Scientist: The target is lachrymatory factor synthase from the grass family, Poaceae, possibly just one domain of it: MEKQEQEQEQEQWQGAAEARLPSTPAAAAWPHIADFFALHRYLPGIDVCKPVDGSDEVRPGCVRYCASLAPGTEEEVATWAREELVELDAGHRRLAYAVVGSNMGFGRYVASMAILPLGEESPEVDAGGKGEGCRLVWAFECEPVPGWTRDGLLGYLDGGVRSIAARIEEAAIPPGPVGGGAVAA

The starting design is a 71-residue minibinder: SKKEVEFLIQMMRKNAKKVEDKEVQEKLERLIDEFEENVDDKEKSKELLEELQDIFGKQGIMILQMYEYLQ

The predicted pose of the binder on its target:
């Protein structure tokens, strides 16, 4: 009975943060999340996000380079990470990625982002309402990150998911009802 | 060290400029100024940095050097 399993000594952090997009249907929100190489448009602390290889095709196995530049320069990098897309499931509006390189001391770090319907967790919400909004969940599992606390990482994810949600909602707001007047030749 | 603290201050100022909410940006800049003025007071500078970390985090901004300083 006393077998190998006597040790589960594996310090591991995990958590998730969530934000609502009350005005953006899930189908409209998902393309922004699926645009794997555009993260810097949604997170203020990321200055650079681009494919590592020459291809900008988003599929499992592709790697994005994310970086924050040093102050006073457009070329000197302060921090960077390479993140590999390991799962892309458009049917469930979910993706998962793993850190495969960084200058920040990451060990194992995997994360996911998903767009979920509103109302699955609210009692009494009519199924008809789910097409009027969604929620974004950003989850992670990792070995402890040097120089960080678990609560610090959770705080970053909470602020980040709110920023991403707000930016998606800004982008999804249609032009006003006078759309014909705004159309140029 | 002192060079590391100077780099942290510069990173914080750079990232504060990225905050779209003017009131939050101004609060961050004021707190950064206070941190710089109080770097030699360990207790006060640590309290200021904890507040800065919370505000930056709520804006989706991560500044790695803060966590190292708070160690």
């Amino acid at each position: 009975m006393e077998k190998q399993e006597q040790e589960q000594e594996q310090e591991q952090w995990q958590g998730a943060a969530e934000a609502r997009l009350p005005s953006t249907p899930a189908a409209a929100a998902w393309p922004h999340i699926a645009d794997f190489f555009a993260l810097h448009r949604y997170l203020p602390g990321i200055d650079v996000c681009k494919p590592v290889d020459g291809s900008d095709e988003v599929r499992p196995g592709c790697v994005r380079y994310c970086a924050s530049l040093a102050p006073g320069t457009e070329e000197e990098v302060a921090t960077w990470a390479r993140e590999e897309l390991v799962e892309l499931d458009a049917g469930h509006r979910r993706l998962a990625y793993a850190v495969v390189g960084s200058n920040m001391g990451f060990g194992r770090y995997v994360a996911s982002m998903a767009i979920l319907p509103l109302g699955e967790e609210s009692p009494e919400v009519d199924a008809g309402g789910k097409g009027e909004g969604c929620r974004l969940v950003w989850a992670f599992e990792c070995e402890p990150v040097p120089g960080w606390t678990r609560d610090g990482l959770l705080g970053y994810l909470d602020g980040g998911v709110r920023s991403i949600a707000a930016r998606i909602e800004e982008a999804a707001i249609p032009p006003g009802p006078v759309g014909g007047g705004a159309v140029a030749a | 060290s002192k060079k590391e603290v100077e780099f942290l201050i510069q990173m914080m100022r750079k990232n504060a400029k990225k905050v779209e909410d003017k009131e939050v940006q101004e609060k961050l800049e004021r707190l950064i100024d206070e941190f710089e003025e109080n770097v030699d007071d360990k207790e006060k500078s640590k309290e200021l940095l904890e507040e800065l970390q919370d505000i930056f985090g709520k804006q989706g901004i991560m500044i790695l050097q803060m966590y190292e300083y708070l160690q």

How does it sit?

Colleague: All structures and binding effects here are computed, not measured. In the binder's first helix, F7, Q10 and M11 gather around the target's P71, while K14 and K18 form salt bridges with its D47. Binder E20 pairs with target R167, close to the like charge of E170. Farther along, binder I61 rests against target P44, and M62, L64 and Y67 surround the target's W148.

Scientist: Good or bad for binding: M11F/G57N?

Colleague: Good, by prediction, so this variant becomes the incumbent. F11 keeps methionine's contacts with target P71 and A78 and also reaches S68. In helix 3, G57 only grazed the target, whereas N57 lies against W148 and Y156 and hydrogen-bonds to the backbone of G152. Binder L64 and Y67 let go of W148. A broader ring and an added hydrogen bond could both help, but this variant can't separate them.

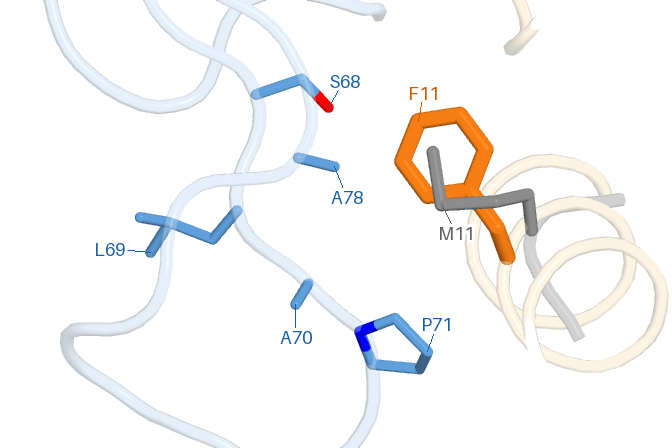
M11F near target S68, P71 and A78, with the old side chain gray, the new one orange and target residues blue. In every panel, a dashed line is a polar contact in that particular model; the description keeps to bonds found in a majority of the models.

Scientist: F7Y/K58S: keep or toss, binding-wise?

Colleague: Toss; predicted binding worsens. In the incumbent, F7 touches target A70, P71 and A78, but Y7 retains only P71, and binder F11 loses S68. Position 58 just skims target G159 with either side chain. The looser fit of helix 1 may be the cost, even though binder L64 and Y67 regain W148.

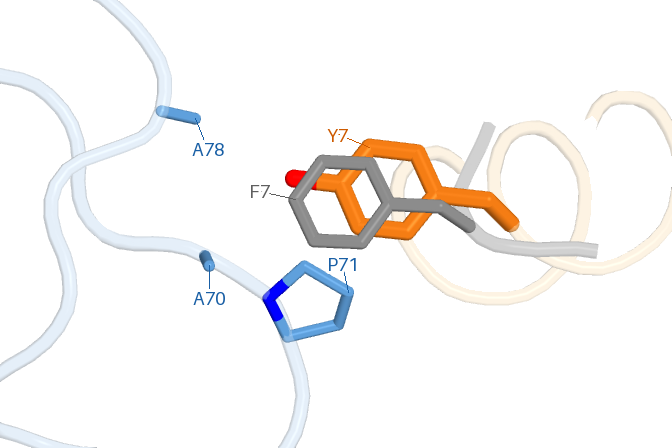
F7Y beside target A70, P71 and A78.

Scientist: True or false: F11Q/G60W/M62F would cost the binder some of its binding.

Colleague: True, the predicted loss is large, and the binder can't be placed reliably. Glutamine removes the ring that covered target S68, P71 and A78. The binder's loop residue G60 sat just off target G159 and G160, where tryptophan may not fit, and M62 leaned on W148 and Y156. Any of these changes could be responsible.

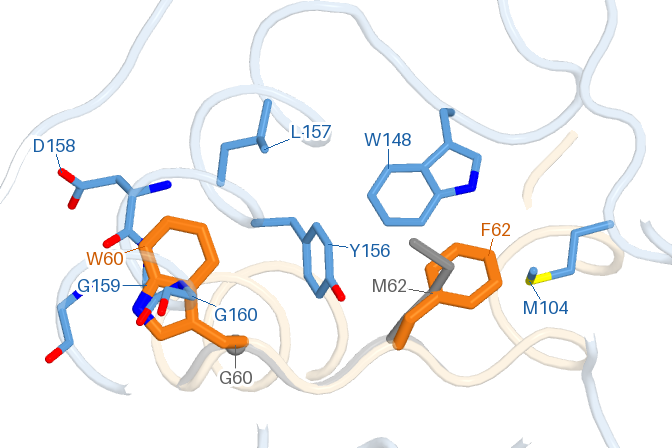
G60W and M62F laid onto the incumbent's pose, near target W148, Y156, G159 and G160.

Scientist: Is N15M/L64E/Y67V good or bad for binding?

Colleague: Good, the prediction says, and it is the new incumbent. N15 hardly reached the target, while M15 settles against G45. In helix 4, L64 touched target T79, and E64 lies along G147 and W148 instead. V67 gives up tyrosine's contacts with P146 and G147, but binder Q65 now meets M104 and E68 meets G147. Helix 4 seems to engage differently, perhaps because glutamate can lay its carbons against a ring while leaving its charge in water. The credit belongs to the set.

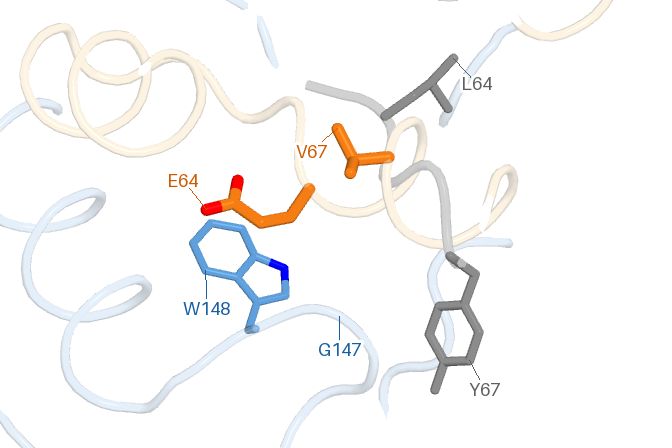
L64E and Y67V near target G147 and W148, with the old binder laid onto the new pose.

Scientist: Keep or toss Q10Y/F11S/E64V?

Colleague: Toss; computed binding falls sharply, with no trustworthy pose. Binder Q10 and F11 both touched target P71, and serine is much too small to cover what F11 did. Valine may also be too short to follow E64 along G147 and W148. Both interface helices are disturbed, so the cause is unclear.

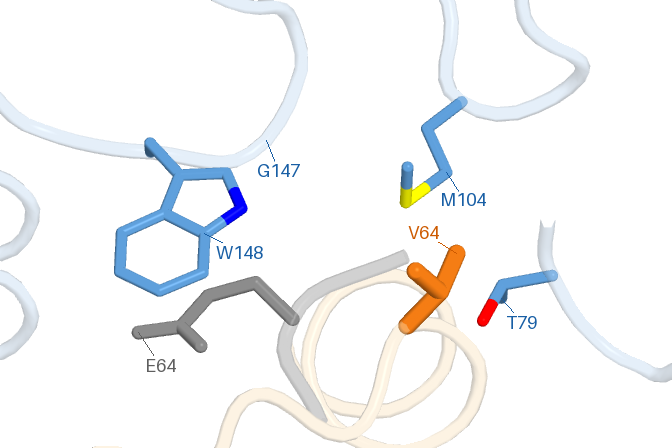
E64V among target T79, M104, G147 and W148.

Scientist: True or false: N57T/Q65G would weaken binding.

Colleague: True, and by a lot in the prediction. T57 still touches target W148 and Y156, but asparagine's hydrogen bond to the G152 backbone is gone, possibly because the shorter side chain can't reach. G65 loses glutamine's contact with target M104, and glycine tends to destabilize a helix too. Either could account for the drop.

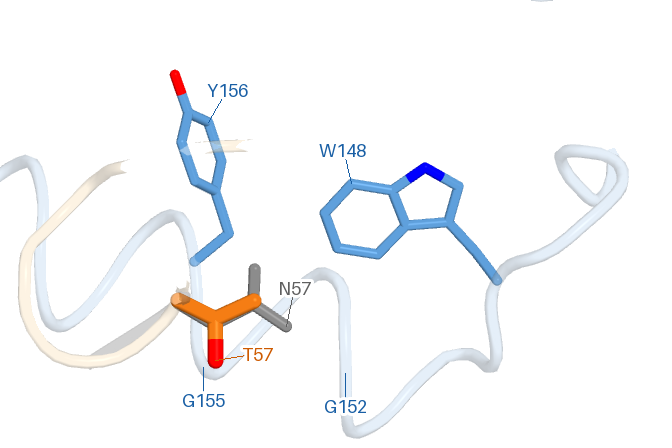
N57T near target W148, G152 and Y156.

Scientist: Good or bad for binding: E20D/M66I/E68K?

Colleague: Neither; predicted binding is about the same, and the incumbent stays. D20 preserves the salt bridge with target R167 and no longer sits close to E170. I66 only brushes A78, where methionine made firmer contact. K68 touches G147 just as glutamate did, which suggests that charge matters little there.

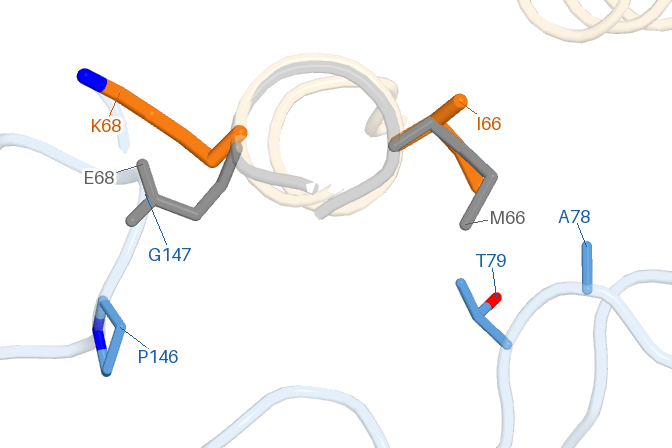
E68K and M66I near target A78, T79, P146 and G147.

Scientist: K58G/M62V: keep or toss?

Colleague: Toss; binding is predicted to be far worse, and the pose is uncertain. K58 had little contact to lose, though glycine could loosen helix 3. M62 lay against target W148 and Y156. Flexible, sulfur-bearing methionine suits aromatic surfaces, and short, branched valine may not reach them, but that change isn't tested alone.

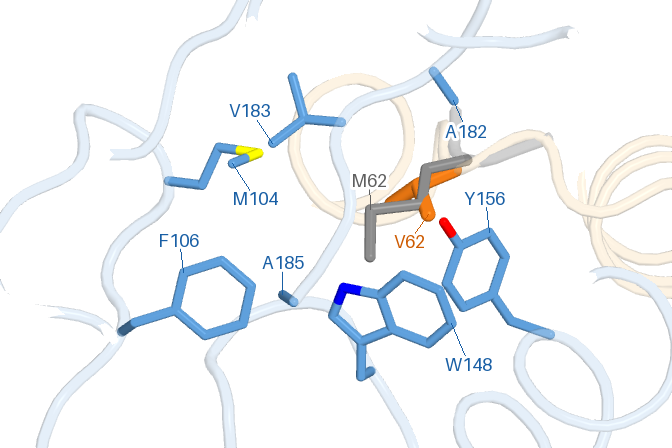
M62V laid onto the incumbent's pose, near target M104, F106, W148 and Y156.

Scientist: True or false: F11Y/M62F would cost some binding.

Colleague: True, predicted binding drops. Y11 keeps target P71 and A78 and hydrogen-bonds to S68, while F62 touches W148 and Y156 as methionine did. Binder K18 even gains a hydrogen bond to the target's P44 backbone. These contacts don't explain the loss, and they show that extra hydrogen bonds don't guarantee a better design.

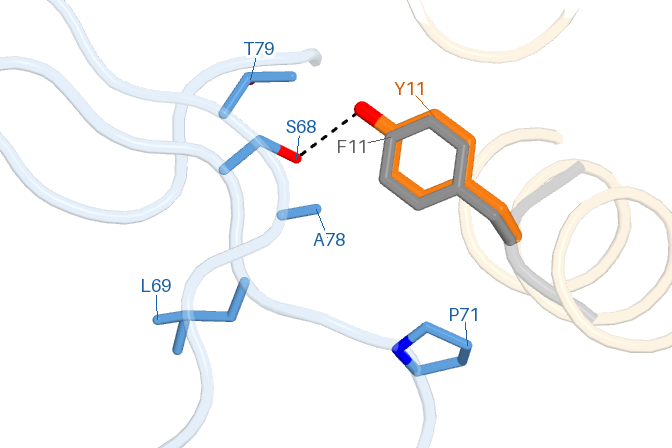
F11Y beside target S68, P71 and A78.

Scientist: Good or bad for binding: G60F/Q65Y?

Colleague: Very bad, as modelled, with no dependable placement. G60 lies near target L43, P44 and G45 on one hand and Y156, G159 and G160 on the other, so a ring could crowd that space. Tyrosine also adds bulk where Q65 met target M104. Crowding is plausible at either position.

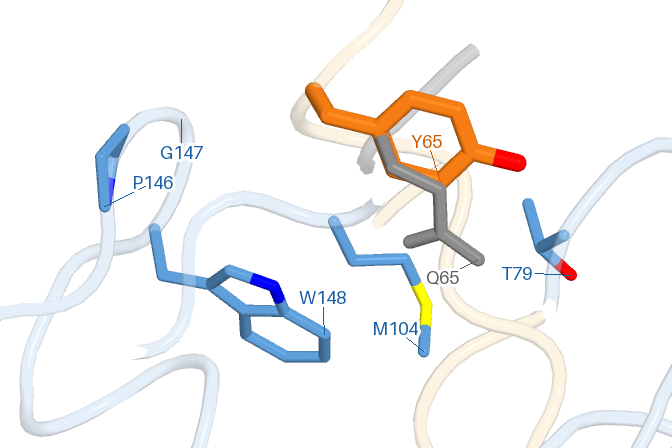
Q65Y laid onto the incumbent's pose, near target T79, M104 and W148.

Scientist: And K14M/G60D, keep or toss?

Colleague: Toss; expected binding is much worse, and no convincing pose emerges. K14 formed a salt bridge with target D47, hydrogen-bonded to the L69 backbone and touched P71. Methionine has similar length but lacks the charged amine behind those polar bonds. Aspartate, meanwhile, puts a charge into the seemingly tight space at position 60. Both changes are suspect.

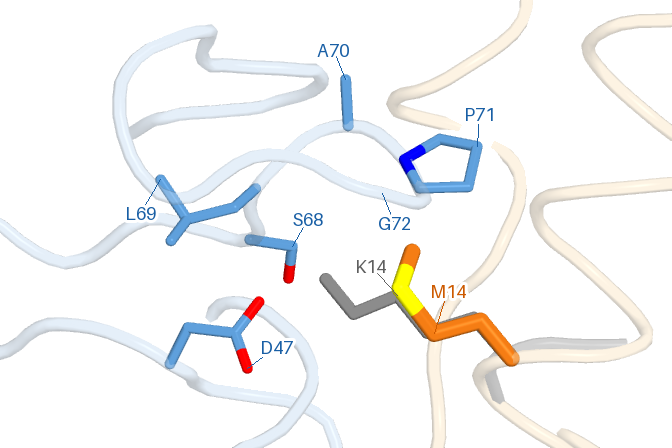
K14M laid onto the incumbent's pose, near target D47, L69 and P71.

Scientist: True or false: K14H/E20L/M62N would weaken binding.

Colleague: True; the computed loss is severe, and the binder's position is again unresolved. Histidine is shorter than lysine and mostly uncharged, so probably a poor partner for target D47. Leucine can't replace E20's salt bridge with R167, and asparagine offers W148 and Y156 less nonpolar surface than M62 did. The blame can't be divided.

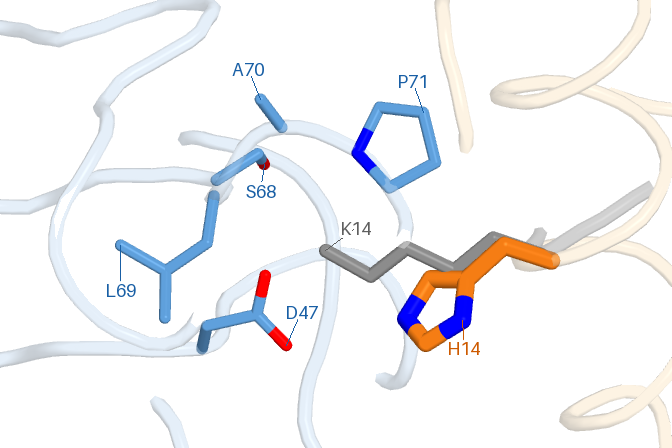
K14H laid onto the incumbent's pose, near target D47, S68, L69 and P71.

Scientist: Is N57G/E64L good or bad for binding?

Colleague: Bad, by a wide predicted margin, and without a reliable pose. Glycine removes the side chain that met target W148, Y156 and G152, and leucine replaces the glutamate alongside G147 and W148. Both are starting residues, and the starting design did have a pose, so the rest of the incumbent may now depend on one or both replacements.

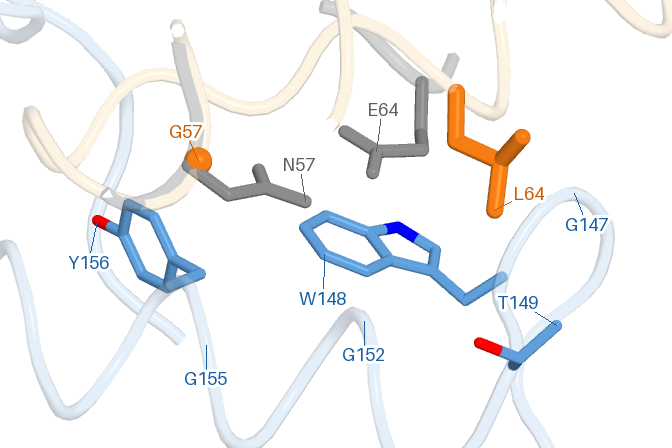
N57G and E64L laid onto the incumbent's pose, near target G147, W148, G152 and Y156.

Scientist: F7Y/K58S again, now on this incumbent: keep or toss?

Colleague: Keep; predicted binding improves, making this the incumbent. Y7 touches target A70 and P71 just as F7 did, and S58 skims G155 and G159 as lysine did, so the contacts don't account for the gain. The same pair hurt before N15M/L64E/Y67V came in, when it also cost contacts in helix 1. Its effect apparently depends on the surrounding sequence.

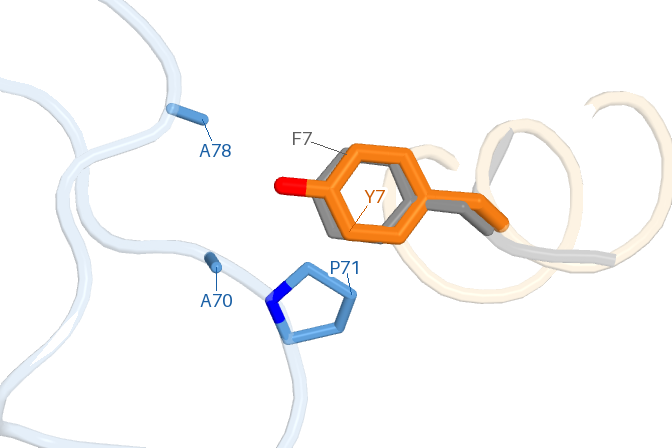
F7Y near target A70, P71 and A78.

Scientist: True or false: V5I/E20D/M66I would cost some binding.

Colleague: False; predicted binding is about level, so the incumbent stands. Position 5 has no lasting target contact either way, and D20 again holds the salt bridge with R167. I66 rests against target T79, which methionine only brushed. Binder Y69 gains a hydrogen bond to the target's N103 backbone, while Q65 loses one to M104, perhaps an even trade.

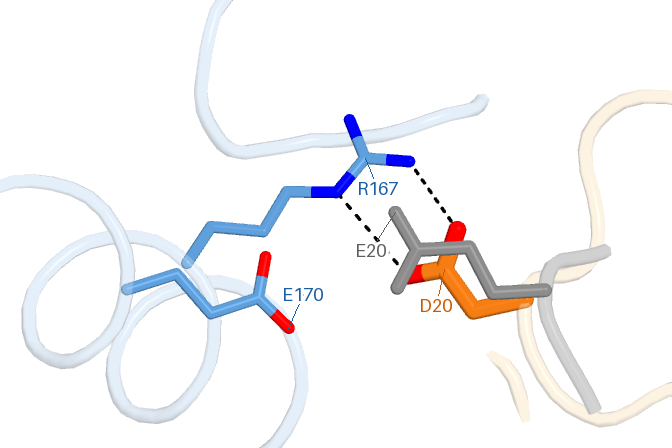
E20D beside target R167 and E170.

Scientist: Good or bad for binding: F11M/M15N/S58K?

Colleague: Bad; the predicted decline is large. M11 keeps target P71 and A78 but trades S68 for A70, N15 only grazes G45, and K58 stays marginal. Elsewhere, binder N57 loses W148 and its hydrogen bond to G152, and E64 loses G147. New hydrogen bonds from K14 and K18 don't compensate. That suggests these reversions together shift how the whole binder sits.

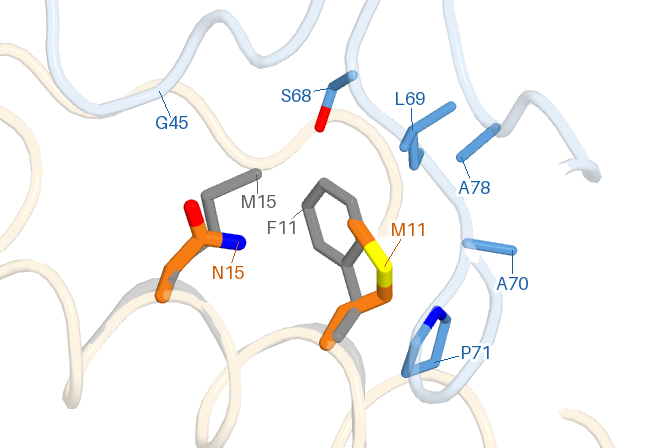
F11M and M15N near target G45, S68, A70, P71 and A78.

Scientist: Which design comes out best overall?

Colleague: The incumbent, carrying F7Y/M11F/N15M/G57N/K58S/L64E/Y67V. It has a confidently modelled interface and is predicted to bind far better than the start: SKKEVEYLIQFMRKMAKKVEDKEVQEKLERLIDEFEENVDDKEKSKELLEELQDIFNSQGIMIEQMVEYLQ

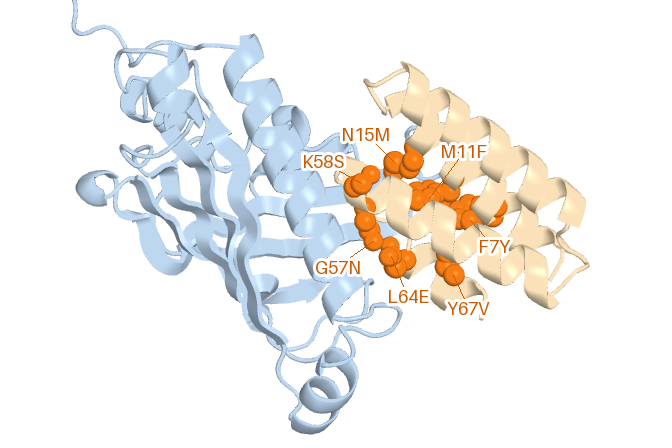
The final complex, with the target pale blue, the binder pale orange and side chains that differ from the start as orange spheres.

Scientist: So what does this target want from a binder?

Colleague: The predictions favor two anchored patches, though the changes came in groups, so individual roles are inferred. In helix 1, they favor phenylalanine at 11 over target S68, P71 and A78, an aromatic ring at 7 against A70 and P71, and methionine at 15 against G45. Lysines at 14 and 18 complement target D47, while either acidic residue at 20 pairs with R167.

Around target W148 and Y156, they favor asparagine at 57, which bonds to the G152 backbone, and methionine at 62. Glutamate at 64 lies along G147 and W148, and glutamine at 65 meets M104. Positions 5, 66 and 68 tolerate the replacements tried, and serine at 58 is favored only in context, together with Y7.

The predictions argue against giving glycine 60 a bulky or charged replacement, putting glutamine or serine at 11, removing the charge at 14, shortening 57 or swapping out methionine 62. Every variant that does so is predicted to bind worse.